# Substitutions in a minibinder directed at a LexA family protein

The target was a LexA family protein from Bacillales, and the sequence used may represent a single domain of it.

Target sequence: MHLTMMQKAVLTYIERFQDKHGFAPTQREITSGINLKSASTVNSHLNNLEEKGFIKRKEFSPRALTILVRSDEADERTINVNT

The binder was an 80-residue minibinder that met the target with two helices.

Starting binder sequence: SKKNKEGLTEEEKEEDEYKKLEEIINDIIMLIDFAEILISGIKESIKEGLTEEKIKEMKELLQVMKNTIEKIEELIKELQ

Structure prediction before any mutation:
Amino acid sequence: MHLTMMQKAVLTYIERFQDKHGFAPTQREITSGINLKSASTVNSHLNNLEEKGFIKRKEFSPRALTILVRSDEADERTINVNT
Amino acid sequence: SKKNKEGLTEEEKEEDEYKKLEEIINDIIMLIDFAEILISGIKESIKEGLTEEKIKEMKELLQVMKNTIEKIEELIKELQ
Repeated sequence: MHLTMMQKAVLTYIERFQDKHGFAPTQREITSGINLKSASTVNSHLNNLEEKGFIKRKEFSPRALTILVRSDEADERTINVNT
Repeated sequence: SKKNKEGLTEEEKEEDEYKKLEEIINDIIMLIDFAEILISGIKESIKEGLTEEKIKEMKELLQVMKNTIEKIEELIKELQ
């Protein structure tokens, strides 16, 4: 399963936000932080990320977003032998 | 942050400035991540063919990068 550029950017923003603050961003914070065109666009990206297994969300808990697969393991946790 | 700077000691001011510098570094790292995503998407288009959807994705990601630059600019202004 492959992410589009925007899906990867949204996931990366969520990862960095969580690393910086210690909790997940709300959808509203993602929309404001990335300056996407609309909240429905952000929701569409989040739905795609969830469908593809990169995140998990819980209803009625806007900060209960869990990253299941990080956007690029080569950037953060995986040592890239070919750099 | 916009709290009053009425009583910070010299050591507290130094620590506050270094925390802001660390935040700037983190946001620059995020900008670099977005640039790498854009580069990867362009390489994919070279291999698989450029589409209108890919161009739209490139433009939207560029807008995200502009937003990140604005955040970095705001943090730098707070050092003054």

The site centered on a target helix bearing M5, M6, K8, A9, T12, Y13, R16 and K20, preceded by T4. Beside it lay the target's helical G33 and I34, the loop residues N35, L36 and K37, and the helical T41 and H45. All structures and changes in binding were computational predictions, and none was checked by experiment.

Each design was made from, and compared with, the best binder so far, called the template. Substitutions always refer to the binder.

## Design 1

I37->F + G41->V + V64->K was predicted to weaken binding greatly. In the template, binder I37 on the first helix rested against target M5, K8 and A9, and G41 only grazed target M5. Binder V64, on the second helix, lay against the target's nonpolar M6, I34 and L36. The variant could not be placed reliably, so its contacts were unknown. Crowding near target M5 and a charge on the nonpolar patch were both plausible causes.

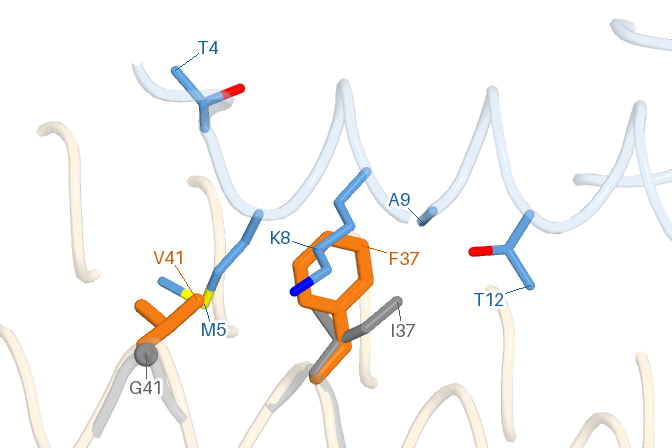
I37->F and G41->V, laid onto the template's pose near target M5, K8 and A9, with old side chains in gray, new ones in orange and target residues in blue. Throughout, dashed lines are the polar contacts of just the one model drawn; the description keeps to bonds found in a majority of the models.

## Design 2

With D33->E + E57->F + V64->T, the modelled interaction got weaker. Binder E33 preserved the contacts with target T12 and R16, including the salt bridge. F57 reached target M6 as well as T4 and M5, but a phenyl ring could not replace the glutamate's hydrogen bond to the M5 backbone. T64 retained target I34 while losing M6 and L36. Either loss may have contributed, although neither was tested alone.

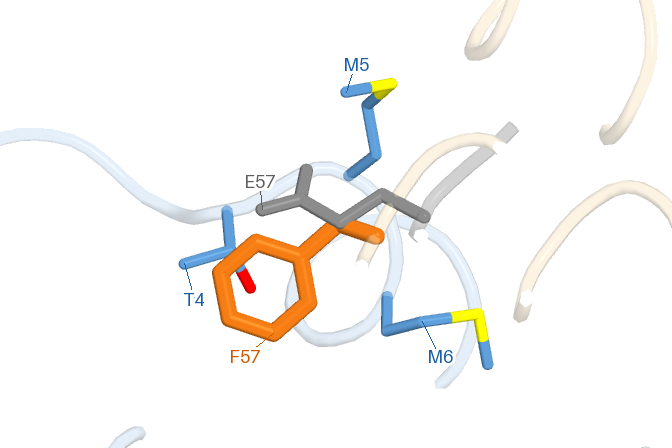
E57->F beside target T4, M5 and M6.

## Design 3

K19->R + D27->N + K71->R was computed to be favorable, and this design became the template. None of the original residues had touched the target consistently, and binder R19 still did not. Binder N27, on the first helix, now hydrogen bonded to target N35, while R71, on the second, lay against the same residue. An amide can both donate and accept hydrogen bonds, which suits an asparagine partner. The gain probably came from engaging this loop from both helices.

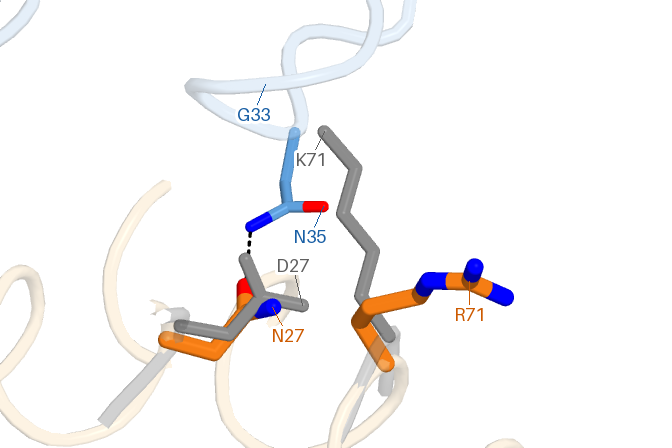
K71->R and D27->N near target G33 and N35, with the old binder laid onto the new pose.

## Design 4

M30->E + D33->F + N67->E weakened predicted binding. Binder M30 had covered target Y13, G33 and I34, whereas E30 kept only Y13 and formed a salt bridge with R16. F33 still touched target T12 and R16 but could not pair with the charge. E67 exchanged a hydrogen bond to the target's N35 backbone for a salt bridge with K37. Binder I29 also lost target R16, and V64 lost L36. The new ion pairs apparently did not make up for these losses.

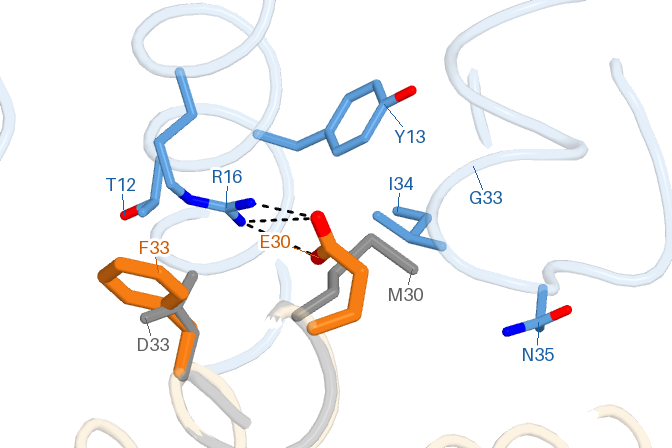
M30->E and D33->F near target T12, Y13, R16 and I34.

## Design 5

D33->Q + E60->Y + E70->Q left the modelled interaction essentially unchanged, and the template was retained. Binder Y60 extended beyond target M6 to L36 and hydrogen bonded to H45. However, the neutral Q33 lost target R16 and kept only T12, and Q70 gave up a marginal contact with target K37. Binder L61 and V64 also lost target M6 and L36, respectively. Gains and losses may have cancelled.

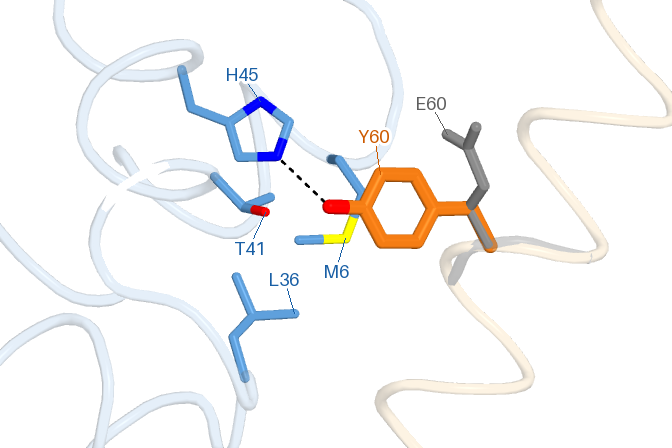
E60->Y with target M6, L36, T41 and H45.

## Design 6

I29->S + E60->T + V64->D was computed to be strongly unfavorable. In the template, binder I29 lay along target R16, E60 touched M6, and V64 met M6 and L36. No dependable pose emerged for the variant. Shorter side chains at 29 and 60 may have lost their reach, and a carboxylate at 64 would be costly to shield from water against nonpolar residues.

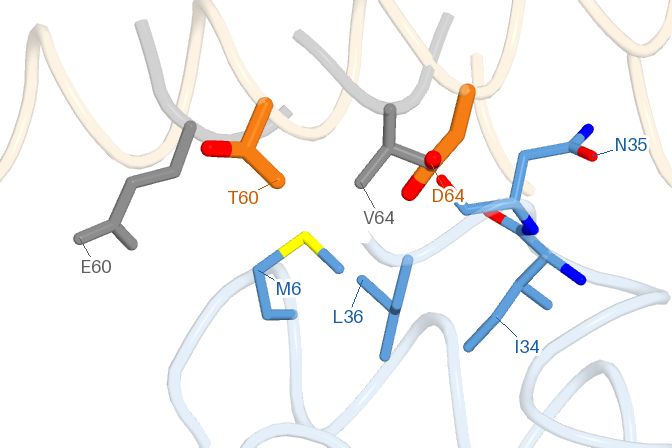
V64->D and E60->T near target M6, I34 and L36.

## Design 7

The modelled interaction became much weaker with D33->E + V64->F + R71->L. Binder F64 touched more of the target than valine had, adding A9 and I34, and E33 kept the salt bridge to target R16. However, L71 no longer reached target N35, binder N27 lost its hydrogen bond to that residue, and I29 lost target R16. The large ring may have shifted the binder, or losing the arginine may have released the loop.

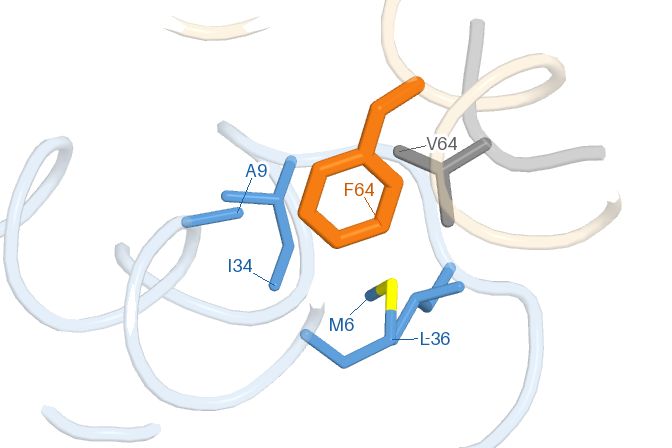
V64->F among target M6, A9, I34 and L36.

## Design 8

M30->T + L38->I + T68->Y was predicted to weaken binding. Binder T30 lost all of methionine's contacts with target Y13, G33 and I34, probably because it was too short. Position 38 remained at the fringe of target M5. Y68 hydrogen bonded to the target's G33 backbone in place of N35, and binder N27 also lost its bond to N35. Binder V64 gained target I34, but L61 lost M5.

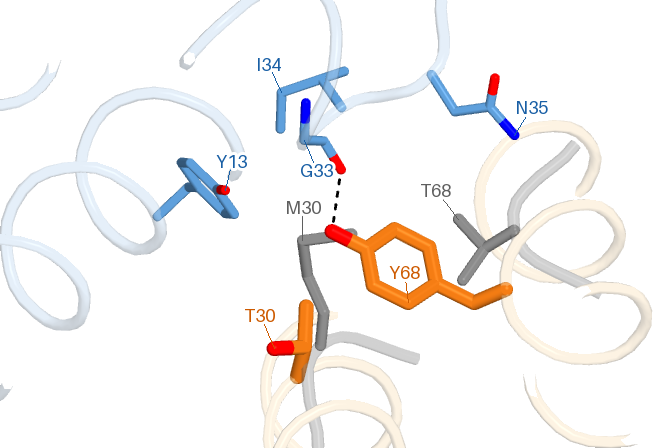
M30->T and T68->Y near target Y13, G33, I34 and N35.

## Design 9

E57->I + V64->L + R71->K made no appreciable difference to predicted binding and was not carried forward. Binder I57 stayed against target T4 and M5 without the backbone hydrogen bond, L64 added target I34 to M6 and L36, and K71 still met target N35. The hydrogen bond therefore seemed dispensable in this combination, perhaps offset by leucine's wider nonpolar contact.

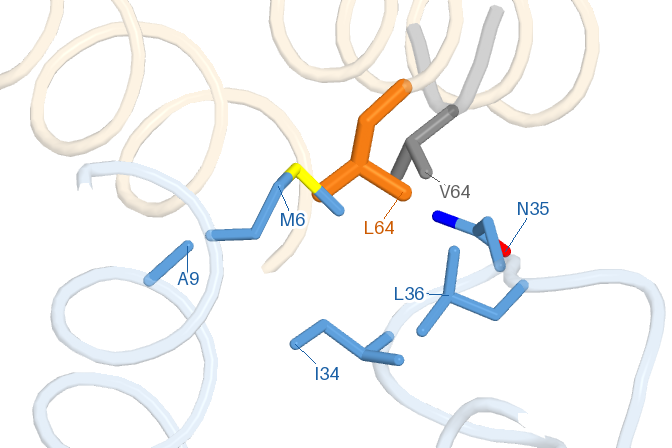
V64->L beside target M6, I34 and L36.

## Design 10

F34->M + I46->K + I69->V was computed to be neutral, so the template stayed. Binder F34 had rested on target A9 and I34, whereas M34 only brushed A9. Binder positions 46 and 69 made no lasting contact before or after. The ring at 34 thus appeared to contribute little despite lying in the interface.

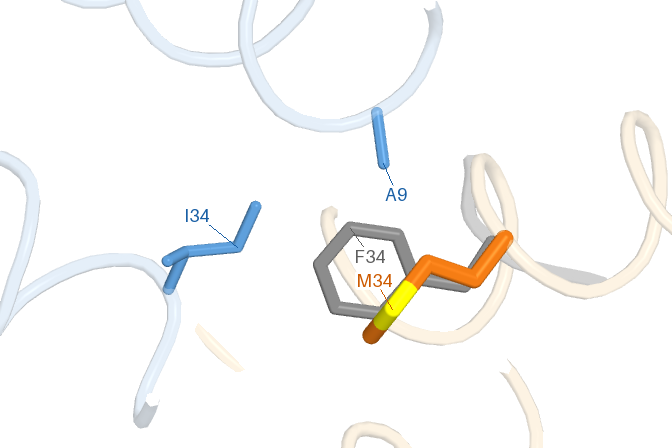
F34->M near target A9 and I34.

## Design 11

For F34->Y + I37->V + E57->Q, the modelled interaction got weaker. Binder Y34 kept target A9 and traded its nonpolar contact with target I34 for a hydrogen bond to that residue's backbone. The shorter V37 held target M5 and K8 but lost A9, while Q57 reproduced the glutamate's contacts. A looser fit at 37, or the cost of removing water from the new hydroxyl, could explain the result.

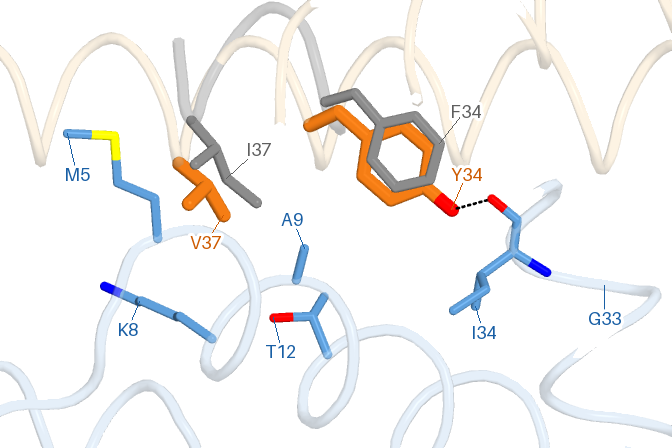
I37->V and F34->Y near target M5, K8, A9 and I34.

## Design 12

E57->T + E60->V + V64->K caused a large loss of predicted binding. In the template, these second-helix positions together covered target T4, M5, M6 and L36. The variant's placement was too uncertain to assign contacts. As in designs 1 and 6, position 64 carried a charge, which suggested that the nonpolar patch opposite tolerated neither sign. Threonine and valine also favor helices less than glutamate does.

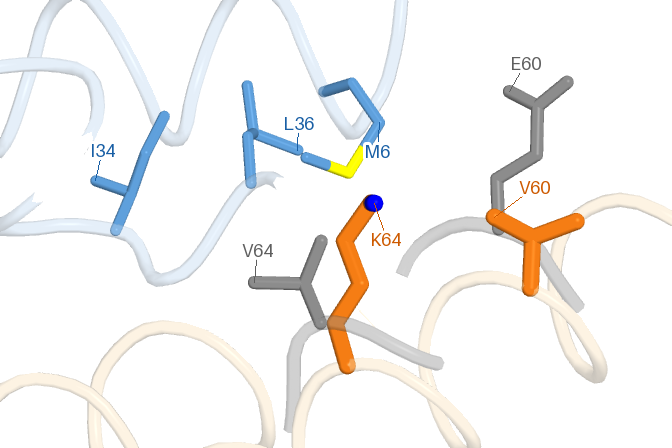
V64->K and E60->V near target M6, I34 and L36.

## Design 13

M30->L + I37->V + L61->E was computed to be unfavorable. Binder L30 kept target I34 but lost Y13 and G33, while V37 this time retained all of isoleucine's partners. E61 remained against target M5 and lost M6. Placing a carboxylate where leucine had met these methionines was a plausible cost, although it could not be separated from the other substitutions.

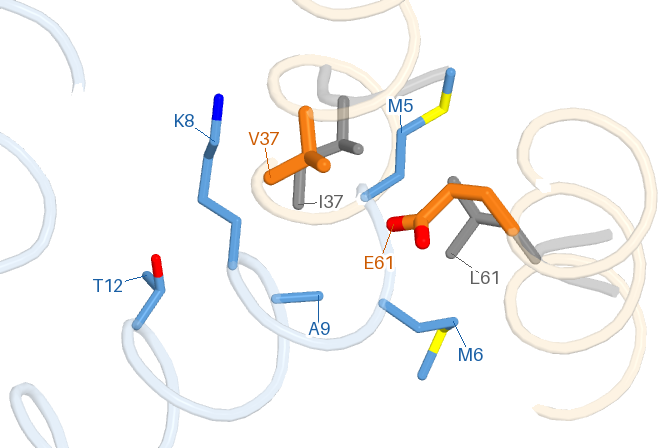
I37->V and L61->E near target M5, M6, K8 and A9.

## Design 14

M30->F + F34->M + V64->T was predicted to strengthen binding, and this design replaced the template. Binder F30 kept target Y13 and I34 and exchanged G33 for A9, a residue that M34 now only skimmed. T64, similar in shape to valine, retained target M6 and L36, although binder L61 lost M6. Because F34->M had been part of a neutral design and V64->T part of an unfavorable one, F30 was the likeliest contributor. Its ring may have used room left by F34, but no design isolated this effect.

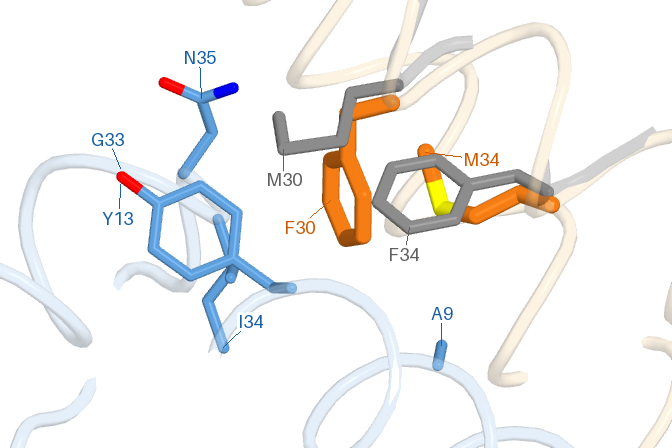
M30->F and F34->M near target A9, Y13 and I34.

## Design 15

Predicted binding stayed about level with F30->L + L38->A + E60->D, which was not adopted. Binder L30 touched only target I34, losing A9 and Y13. A38 remained marginal to target M5, and the shorter D60 scarcely reached M6. Binder L61 regained target M6, while D33 lay less closely against R16. The contacts did not explain why these losses cost so little, and the result cautioned against treating the ring at 30 as essential.

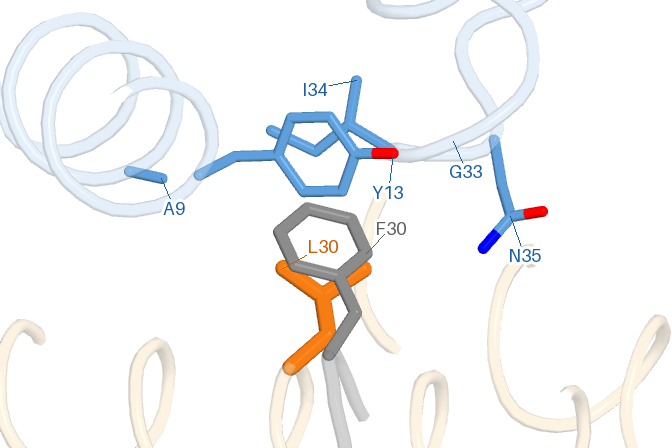
F30->L near target A9, Y13 and I34.

## Design 16

F30->Y + I37->M + E70->D made the modelled interaction far weaker. Binder Y30 touched the same target residues as phenylalanine, namely A9, Y13 and I34. M37 kept target K8 and A9 but moved from M5 to T12. D70 lost a faint contact with target K37, and binder D33 loosened against R16. A hydroxyl on a largely nonpolar surface, or the lost cover over M5, may have mattered, but the contacts did not account for so large a drop.

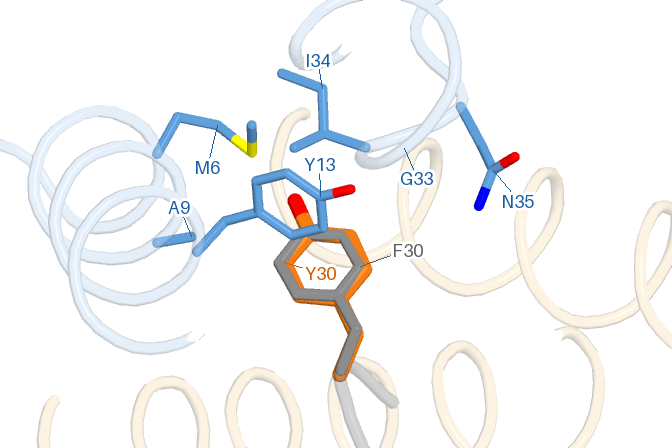
F30->Y near target A9, Y13 and I34.

## Final design and preferences of the target

Design 14 was the best overall. It carried K19->R + D27->N + K71->R from design 3 together with M30->F + F34->M + V64->T. Its interface was modelled with confidence, and it was predicted to bind far more strongly than the starting binder.

Final binder sequence: SKKNKEGLTEEEKEEDEYRKLEEIINNIIFLIDMAEILISGIKESIKEGLTEEKIKEMKELLQTMKNTIERIEELIKELQ

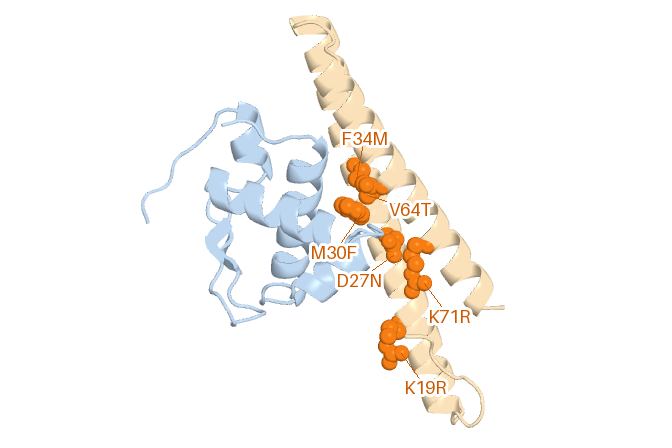
The whole final complex, with the target in pale blue, the binder in pale orange and side chains that differ from the start as orange spheres.

The predictions favored a nonpolar center over target M5, M6, A9, Y13, I34 and L36. Binder position 30 suited a large hydrophobic residue, with phenylalanine in the best design and methionine beside it at 34. Isoleucine was preferred at 37, since every design that replaced it fared worse, although always with other substitutions. Binder M58 and L61 covered target M5. Position 64 accepted a modest, uncharged side chain such as valine, leucine or, in one combination, threonine.

Around this center, the predictions favored polar partners. Binder N27, N67, T68 and R71 surrounded target N35, with lysine also tolerated at 71. Binder D33 paired with target R16, E22 and N26 met target K20, and E57 hydrogen bonded to the target's M5 backbone. The bonds from 33 and 57 could each be lost without a net predicted cost when other contacts were gained.

The predictions argued most consistently against a charge at binder position 64. They also disfavored designs with a bulky ring at 64, a polar residue at 30, a charge at 61, or lost hydrogen bonds to target N35. Added salt bridges or wider contact did not rescue designs that gave up their hold elsewhere.